# Editing an antibody against phospholipase A2 OS2

The target is phospholipase A2 OS2 from Oxyuranus scutellatus scutellatus: NLAQFGFMIRCANGGSRSPLDYTDYGCYCGKGGRGTPVDDLDRCCQVHDECYGEAEKRLGCSPFVTLYSWKCYGKAPSCNTKTDCQRFVCNCDAKAAECFARSPYQKKNWNINTKARCK

The starting antibody Fv, numbered sequentially along each chain, is: VH: QVQLVQSGAEVKKPGSSVKVSCKASGGIFSDDTISWVRQAPGQGLEYLGYILPRYGYANYNEKFKGRVTITADKSTSTAYMELSSLRSEDTAVYYCARELLSRRMFFLSLAVWGQGTMVTVSS VL: DVVMTQSPLSLPVTLGQPASISCRSSQSDPSLLPFIVLNWFQQRPGQSPRRLIYKFSIRDSGVPDRFSGSGSGTDFTLKISRVEAEDVGVYYCMQVLLTTATFGQGTKLEIK

In silico complex, binder last:
């Protein structure tokens, strides 16, 4: 679920950046979006949104509230969960957490005017 | 203009139930988190729970689990809170509140509040 | 269960003077502290509560810059640099951790 995703984000970055920093970034990191991603980090969020969309549409899952089992090995989140929905959503979150960790964070892309810039 | 308009005041007898409505306008209802909060006369705020209309998924404060039911009707953009087995100590103003659901970290911020619904429980 | 403790519960202030309201979380697990989110609400007499500050320090739209939020770990503070007559009311902190939200008891701000 989204609480677990926050822990995964912290796992992948070693605690160097708060998960809250990803809640209003670019066109896609936050409440969903449209338009061209503004950078690599924003693209991570776009892919994560598409992963959640696939979970909902193809598998009938509820990604925001699906509770899964996972562990942090070093800075590598690892899914060890049983059902199709739990595994799919956990993998969405793990991939995004790792994507966030390897992508440069640009302060200028925090809290942008999405109405003007995300067409 | 995001707004929440709640149903009118109610007077109820002990042991009965009450169902308060909260109609949302503006924004996209299925992208909201709708929370319920109450305030007894002269007292502080008490969180009851929330619903994600997107999934019909409700989560409750453990203190009220078993007595409170939160639902949503996406077709009318309306959330409901039902409290059963009413007692005099349930006399309070009941508020709904909303914010957009964050996709990256779950949190509640109660961005916009309804006007409140007074529920009085008396014999 | 988490308890949010506000201090003081009653705060008489002279107009134009600063005011400070403290909020402390009973959460003791160090692994959970980074996931605490703290919000502040203002309730003027006879009105619904309104969000004042969210995510520790972000002022809501229309909130004057004399209001500021700060804090870390389990200790959080709302400050008003110069109290005005319109600031009378009750101020609540609210902790969100995972899926659980908990209000403080409230602080009643009054003009001396």

All structures and outcomes here are computed rather than measured, with each effect drawn from a comparison of predicted interfaces.

## VH Tyr55→Phe

What does VH Tyr55→Phe do to predicted target engagement? It probably weakens it.

In CDR-H2, the tyrosine hydrogen-bonds to target Glu56 and rests against target Ser62, Pro63 and Phe64. Phenylalanine touches all of these but lacks the hydroxyl, so the missing hydrogen bond is the likely cost. Tyrosine stays.

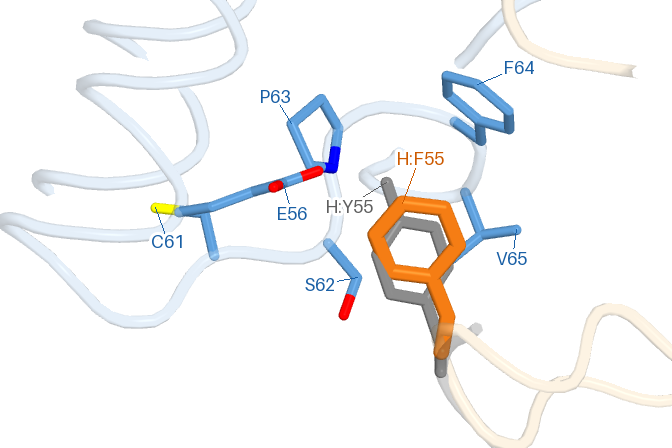
VH Tyr55→Phe is shown near target Glu56 and Phe64, with the old side chain gray, the new one orange and target residues blue. These views use one predicted model apiece and draw its polar contacts as dashes; some don't hold up in repeat predictions, and the text doesn't count them.

## VH Arg104→Ile

Does VH Arg104→Ile weaken or strengthen modelled binding? It strengthens it, and this variant becomes the best design so far.

The CDR-H3 arginine forms a salt bridge with target Asp49 and hydrogen-bonds to target His48 and the backbone of Tyr28 and Cys45. Isoleucine gives these up, keeps contact with target Tyr22, Thr23 and Phe100, and adds Phe5 and Gly30. A compact hydrophobic side chain may suit this aromatic pocket because burying a charge means stripping away its water, a cost that polar bonds do not always repay.

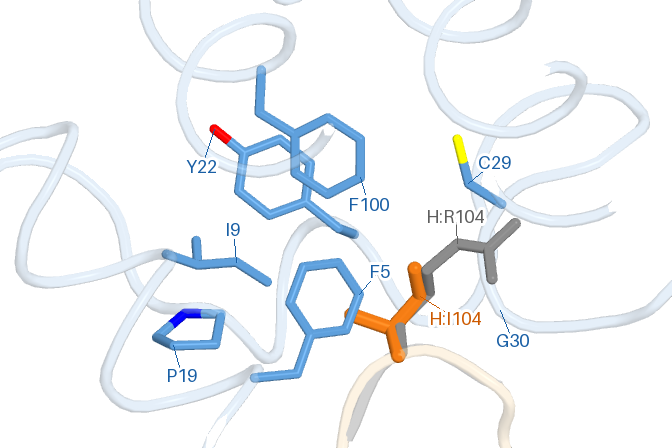
VH Arg104→Ile is shown among target Phe5, Tyr22, Gly30 and Phe100.

## VH Arg103→Val

Would the VH Arg103→Val variant be expected to bind less well than the best design so far? Yes, so arginine stays.

This CDR-H3 arginine lies along target Gly30, Lys31, Gly32 and Phe64, and its backbone hydrogen-bonds to that of Gly30. Valine retains only the packing against Gly30 and Phe64. Its short, branched side chain seems less able to follow the target loop.

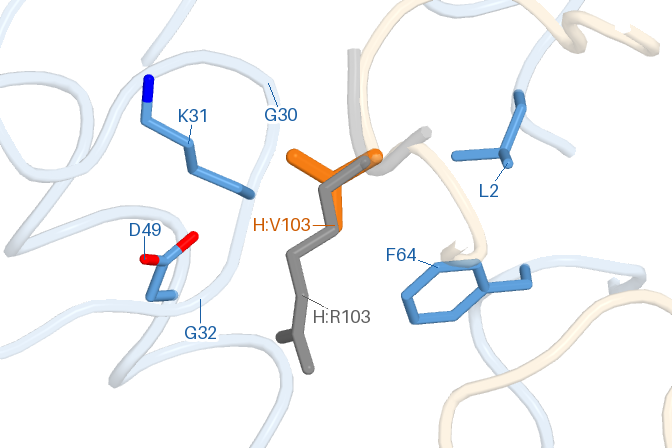
VH Arg103→Val is shown beside target Gly30, Lys31, Gly32 and Phe64.

## VH Phe106→Leu

How should VH Phe106→Leu affect engagement? The prediction is essentially unchanged, and the edit is not carried forward.

The CDR-H3 phenylalanine leans on target Leu2, which the smaller leucine only grazes. Meanwhile, VH Met105 picks up target Pro19 and Thr23, and VH Tyr55 reaches target Pro63. Either these gains offset the loss or the ring contributes little.

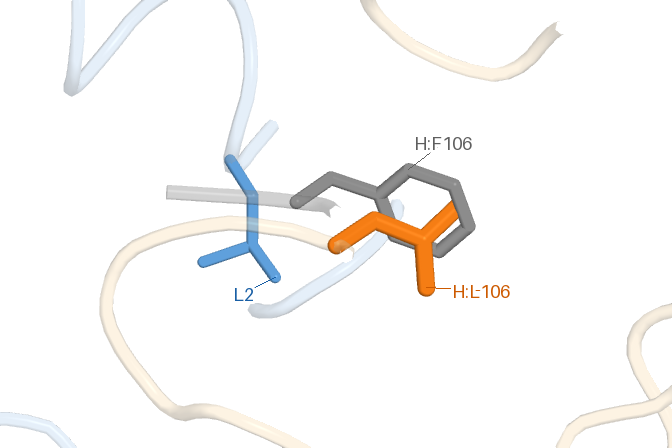
VH Phe106→Leu is shown next to target Leu2.

## VL Pro34→Glu

Does VL Pro34→Glu weaken or strengthen predicted binding? Neither; it holds steady, and proline stays.

In CDR-L1, the proline sits against target Arg10. Glutamate keeps that contact and adds a salt bridge to the same residue. The charges are complementary, but their attraction may only balance the interactions with water that they give up.

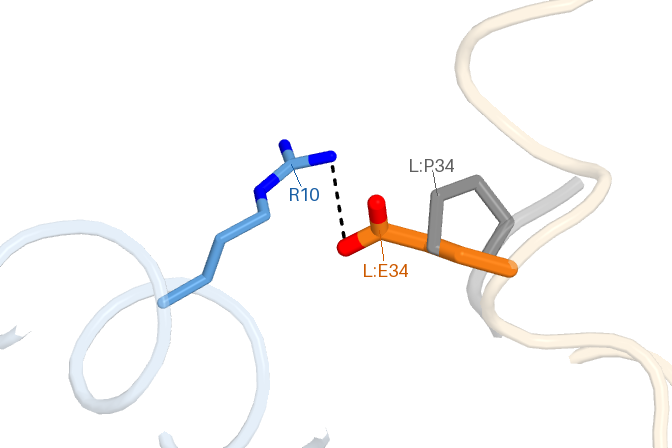
VL Pro34→Glu is shown with target Arg10.

## VL Ser31→Val

Would the VL Ser31→Val variant bind less well than the best design so far? No, it is predicted to bind about as well, and serine stays.

Both side chains merely brush target Phe7 from CDR-L1. Extra hydrophobic surface probably offers little when it remains too far away to be buried.

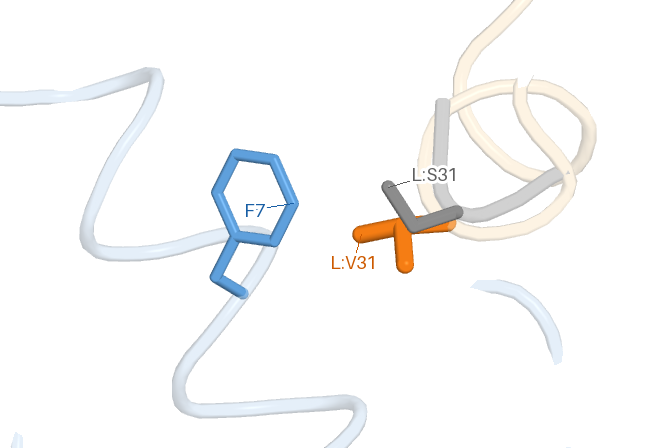
VL Ser31→Val is shown near target Phe7.

## VH Tyr55→Lys

What follows for engagement from VH Tyr55→Lys? It is predicted to be far weaker, so the edit is dropped.

In the best design so far, the tyrosine hydrogen-bonds to target Glu56 and lies against Ser62, Phe64 and Val65. Lysine only skims target Glu56, Cys61 and Ser62, and neighbouring VH Arg54 loses contact with target Phe64. Although lysine could in principle pair with the glutamate, no salt bridge appears. A flexible chain seems a poor substitute for the broad ring.

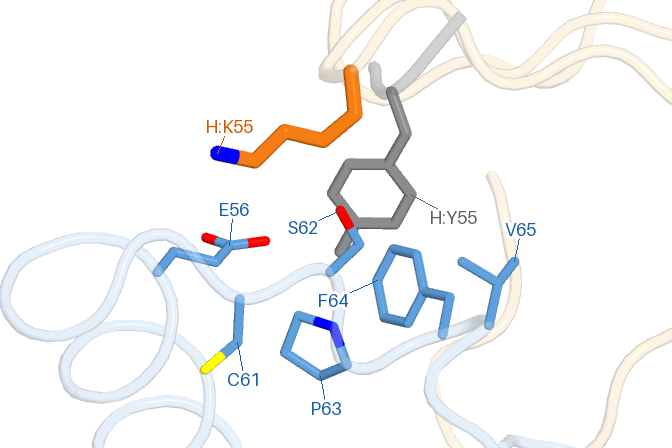
VH Tyr55→Lys is shown with target Glu56, Cys61, Ser62 and Phe64.

## VL Phe35→Pro

Is modelled binding weaker or stronger with VL Phe35→Pro? It is weaker, and phenylalanine stays.

The CDR-L1 ring covers Gly6, Phe7 and Arg10 on a target helix, whereas proline makes no lasting contact. VL Pro34 also shifts from target Arg10 to Phe7, and VL Val37 loses target Leu20. The cost may reflect both the missing ring and a loop reshaped by proline's constrained backbone.

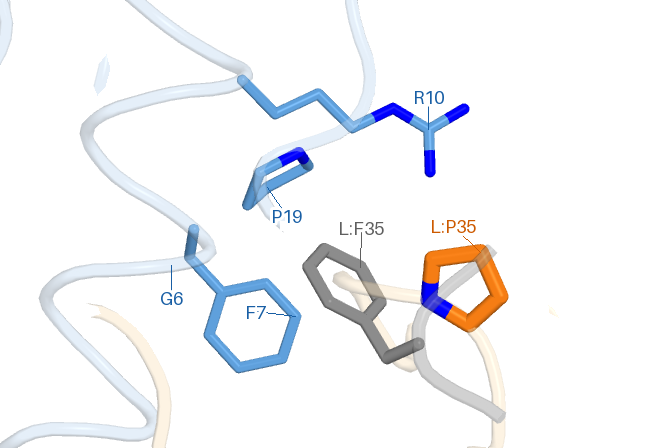
VL Phe35→Pro is shown by target Gly6, Phe7 and Arg10.

## VL Leu98→Met

Is the VL Leu98→Met variant expected to bind less well than the best design so far? No, about as well, so leucine stays.

Either residue rests on target Phe7 from CDR-L3, suggesting that these similarly sized hydrophobic side chains do the same job. An added contact between VH Met105 and target Pro19 brings no evident advantage.

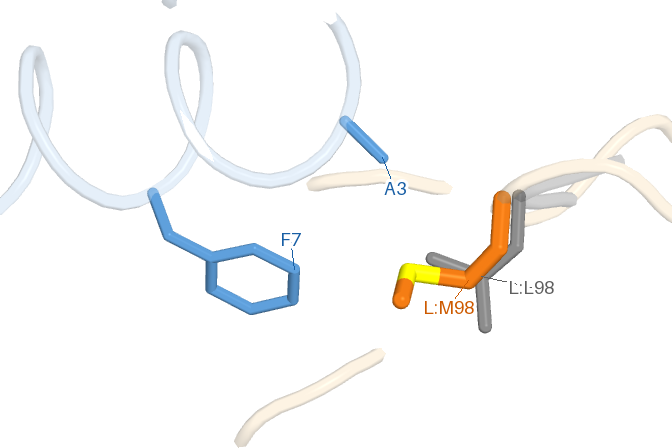
VL Leu98→Met is shown beside target Ala3 and Phe7.

## VH Arg103→Asp

What consequence would you predict for VH Arg103→Asp? Computed engagement is far weaker, and the edit is set aside.

Aspartate still touches target Phe64 and hydrogen-bonds to the backbone of target Gly30, but loses arginine's packing along Gly30, Lys31 and Gly32. It also brings a negative charge close to target Asp49. That repulsion plausibly explains why the penalty is larger than with neutral valine.

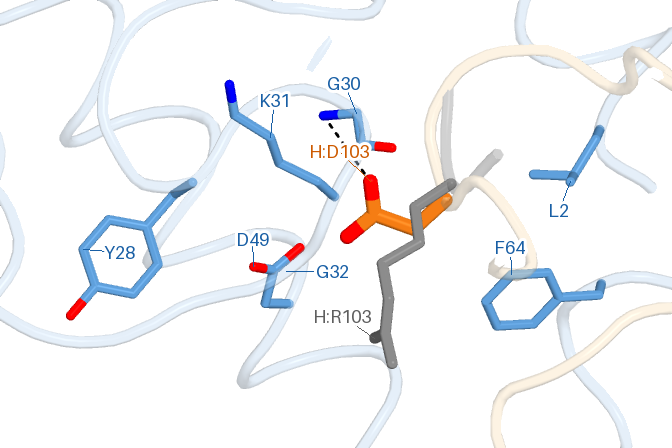
VH Arg103→Asp is shown with target Gly30, Asp49 and Phe64.

## VH Tyr55→Val

Does VH Tyr55→Val weaken or strengthen predicted binding? It weakens it greatly, so tyrosine remains.

Valine reaches only target Ser62, giving up the hydrogen bond to Glu56 and the packing against Phe64 and Val65. VH Phe107 also loses target Thr23. Since phenylalanine costs less here than lysine or valine, the ring and the hydroxyl each appear to contribute.

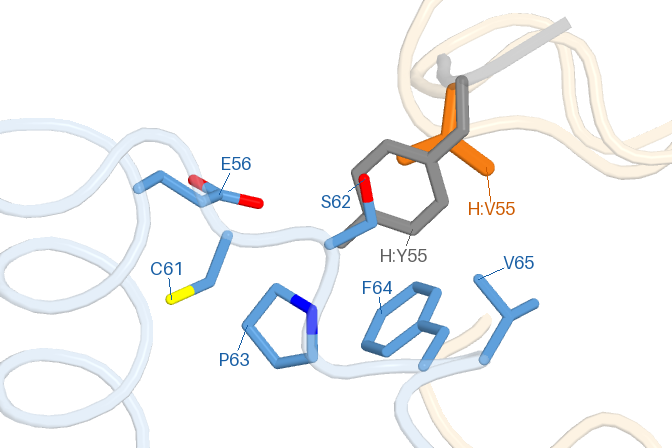
VH Tyr55→Val is shown near target Glu56, Ser62, Phe64 and Val65.

## VL Leu32→Pro

Would the VL Leu32→Pro variant bind less well than the best design so far? Yes, according to the prediction, and leucine stays.

The CDR-L1 leucine makes only glancing contact with target Phe7. With proline, the backbone hydrogen-bonds to target Arg10, while target Phe7 gains VL Pro34 as a partner and loses VL Leu98. The local contacts do not explain the decline, though proline may bend the loop unfavorably.

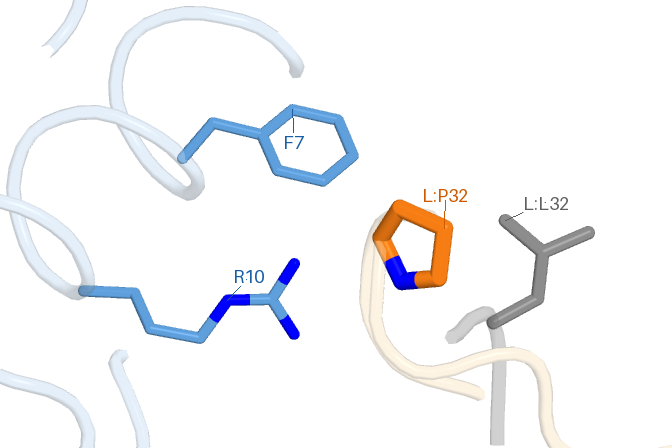
VL Leu32→Pro is shown by target Phe7 and Arg10, with the old binder laid onto the new pose.

## VH Tyr57→Leu

How does predicted engagement respond to VH Tyr57→Leu? It probably weakens, so the edit is not kept.

Both residues contact target Val65 from CDR-H2, and VH Tyr55 even gains a hydrogen bond to the backbone of target Phe64. A flat ring may fit this surface better, but the contacts leave the result unexplained.

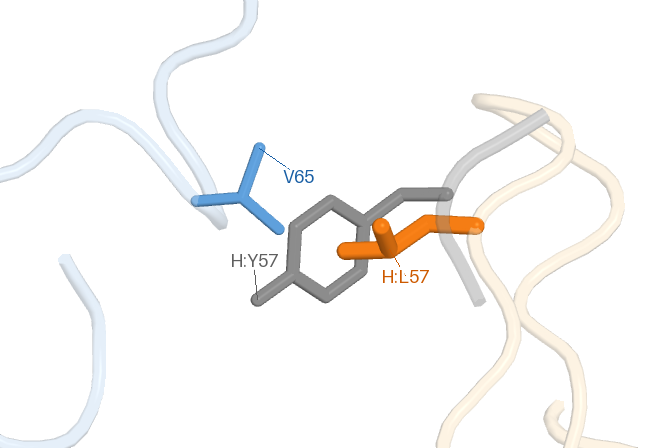
VH Tyr57→Leu is shown next to target Val65.

## VH Phe107→Leu

Does VH Phe107→Leu weaken or strengthen computed binding? It strengthens it, and the edit is carried forward.

Like phenylalanine, leucine meets target Thr23 from CDR-H3, so the contact changes lie elsewhere. VH Met105 gains target Pro19 and Thr23, VL Leu32 settles onto target Phe7, and VH Ile104 loses target Phe5 and Gly30. The smaller side chain may let the loops seat better. However, VH Met105 makes the same gains with VH Phe106→Leu without benefit, so they are unlikely to be the whole explanation.

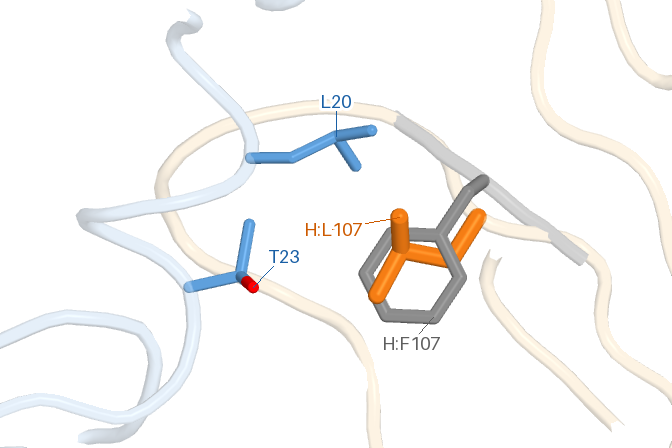
VH Phe107→Leu is shown beside target Leu20 and Thr23.

## The resulting design

The best design overall combines VH Arg104→Ile and VH Phe107→Leu. It ranks far above the start, and its interface is predicted with confidence.

Its sequence is: VH: QVQLVQSGAEVKKPGSSVKVSCKASGGIFSDDTISWVRQAPGQGLEYLGYILPRYGYANYNEKFKGRVTITADKSTSTAYMELSSLRSEDTAVYYCARELLSRIMFLLSLAVWGQGTMVTVSS VL: DVVMTQSPLSLPVTLGQPASISCRSSQSDPSLLPFIVLNWFQQRPGQSPRRLIYKFSIRDSGVPDRFSGSGSGTDFTLKISRVEAEDVGVYYCMQVLLTTATFGQGTKLEIK

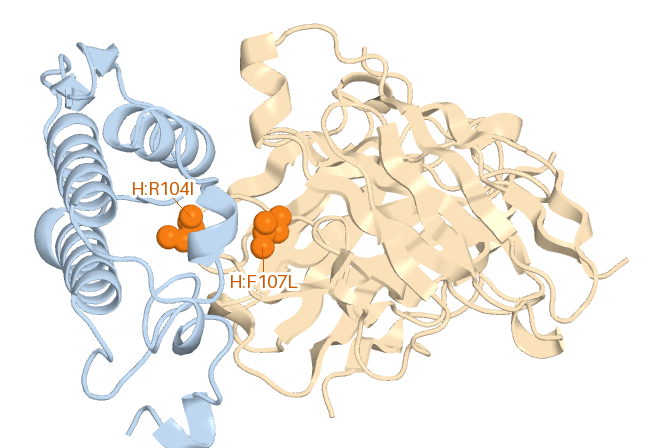
The whole final complex shows the target in pale blue and the binder in pale orange, with VH Ile104 and VH Leu107 as orange spheres.

## What this target wants from a binder

In CDR-H3, the predictions favor hydrophobic isoleucine over arginine at VH 104, facing target Tyr22 and Phe100, and leucine over phenylalanine at VH 107. At VH 103 they favor a long arginine along target Gly30 to Gly32.

Aromatic side chains are preferred on either side: VH Tyr55 with its hydroxyl at target Glu56, VH Tyr57 against target Val65, and VL Phe35 over target Gly6, Phe7 and Arg10. VH 106 and VL 31, 34 and 98 tolerate the edits tried.

The predictions argue against proline at VL 32 or 35 and, most strongly, against removing the ring at VH 55 or placing a negative charge at VH 103, near target Asp49.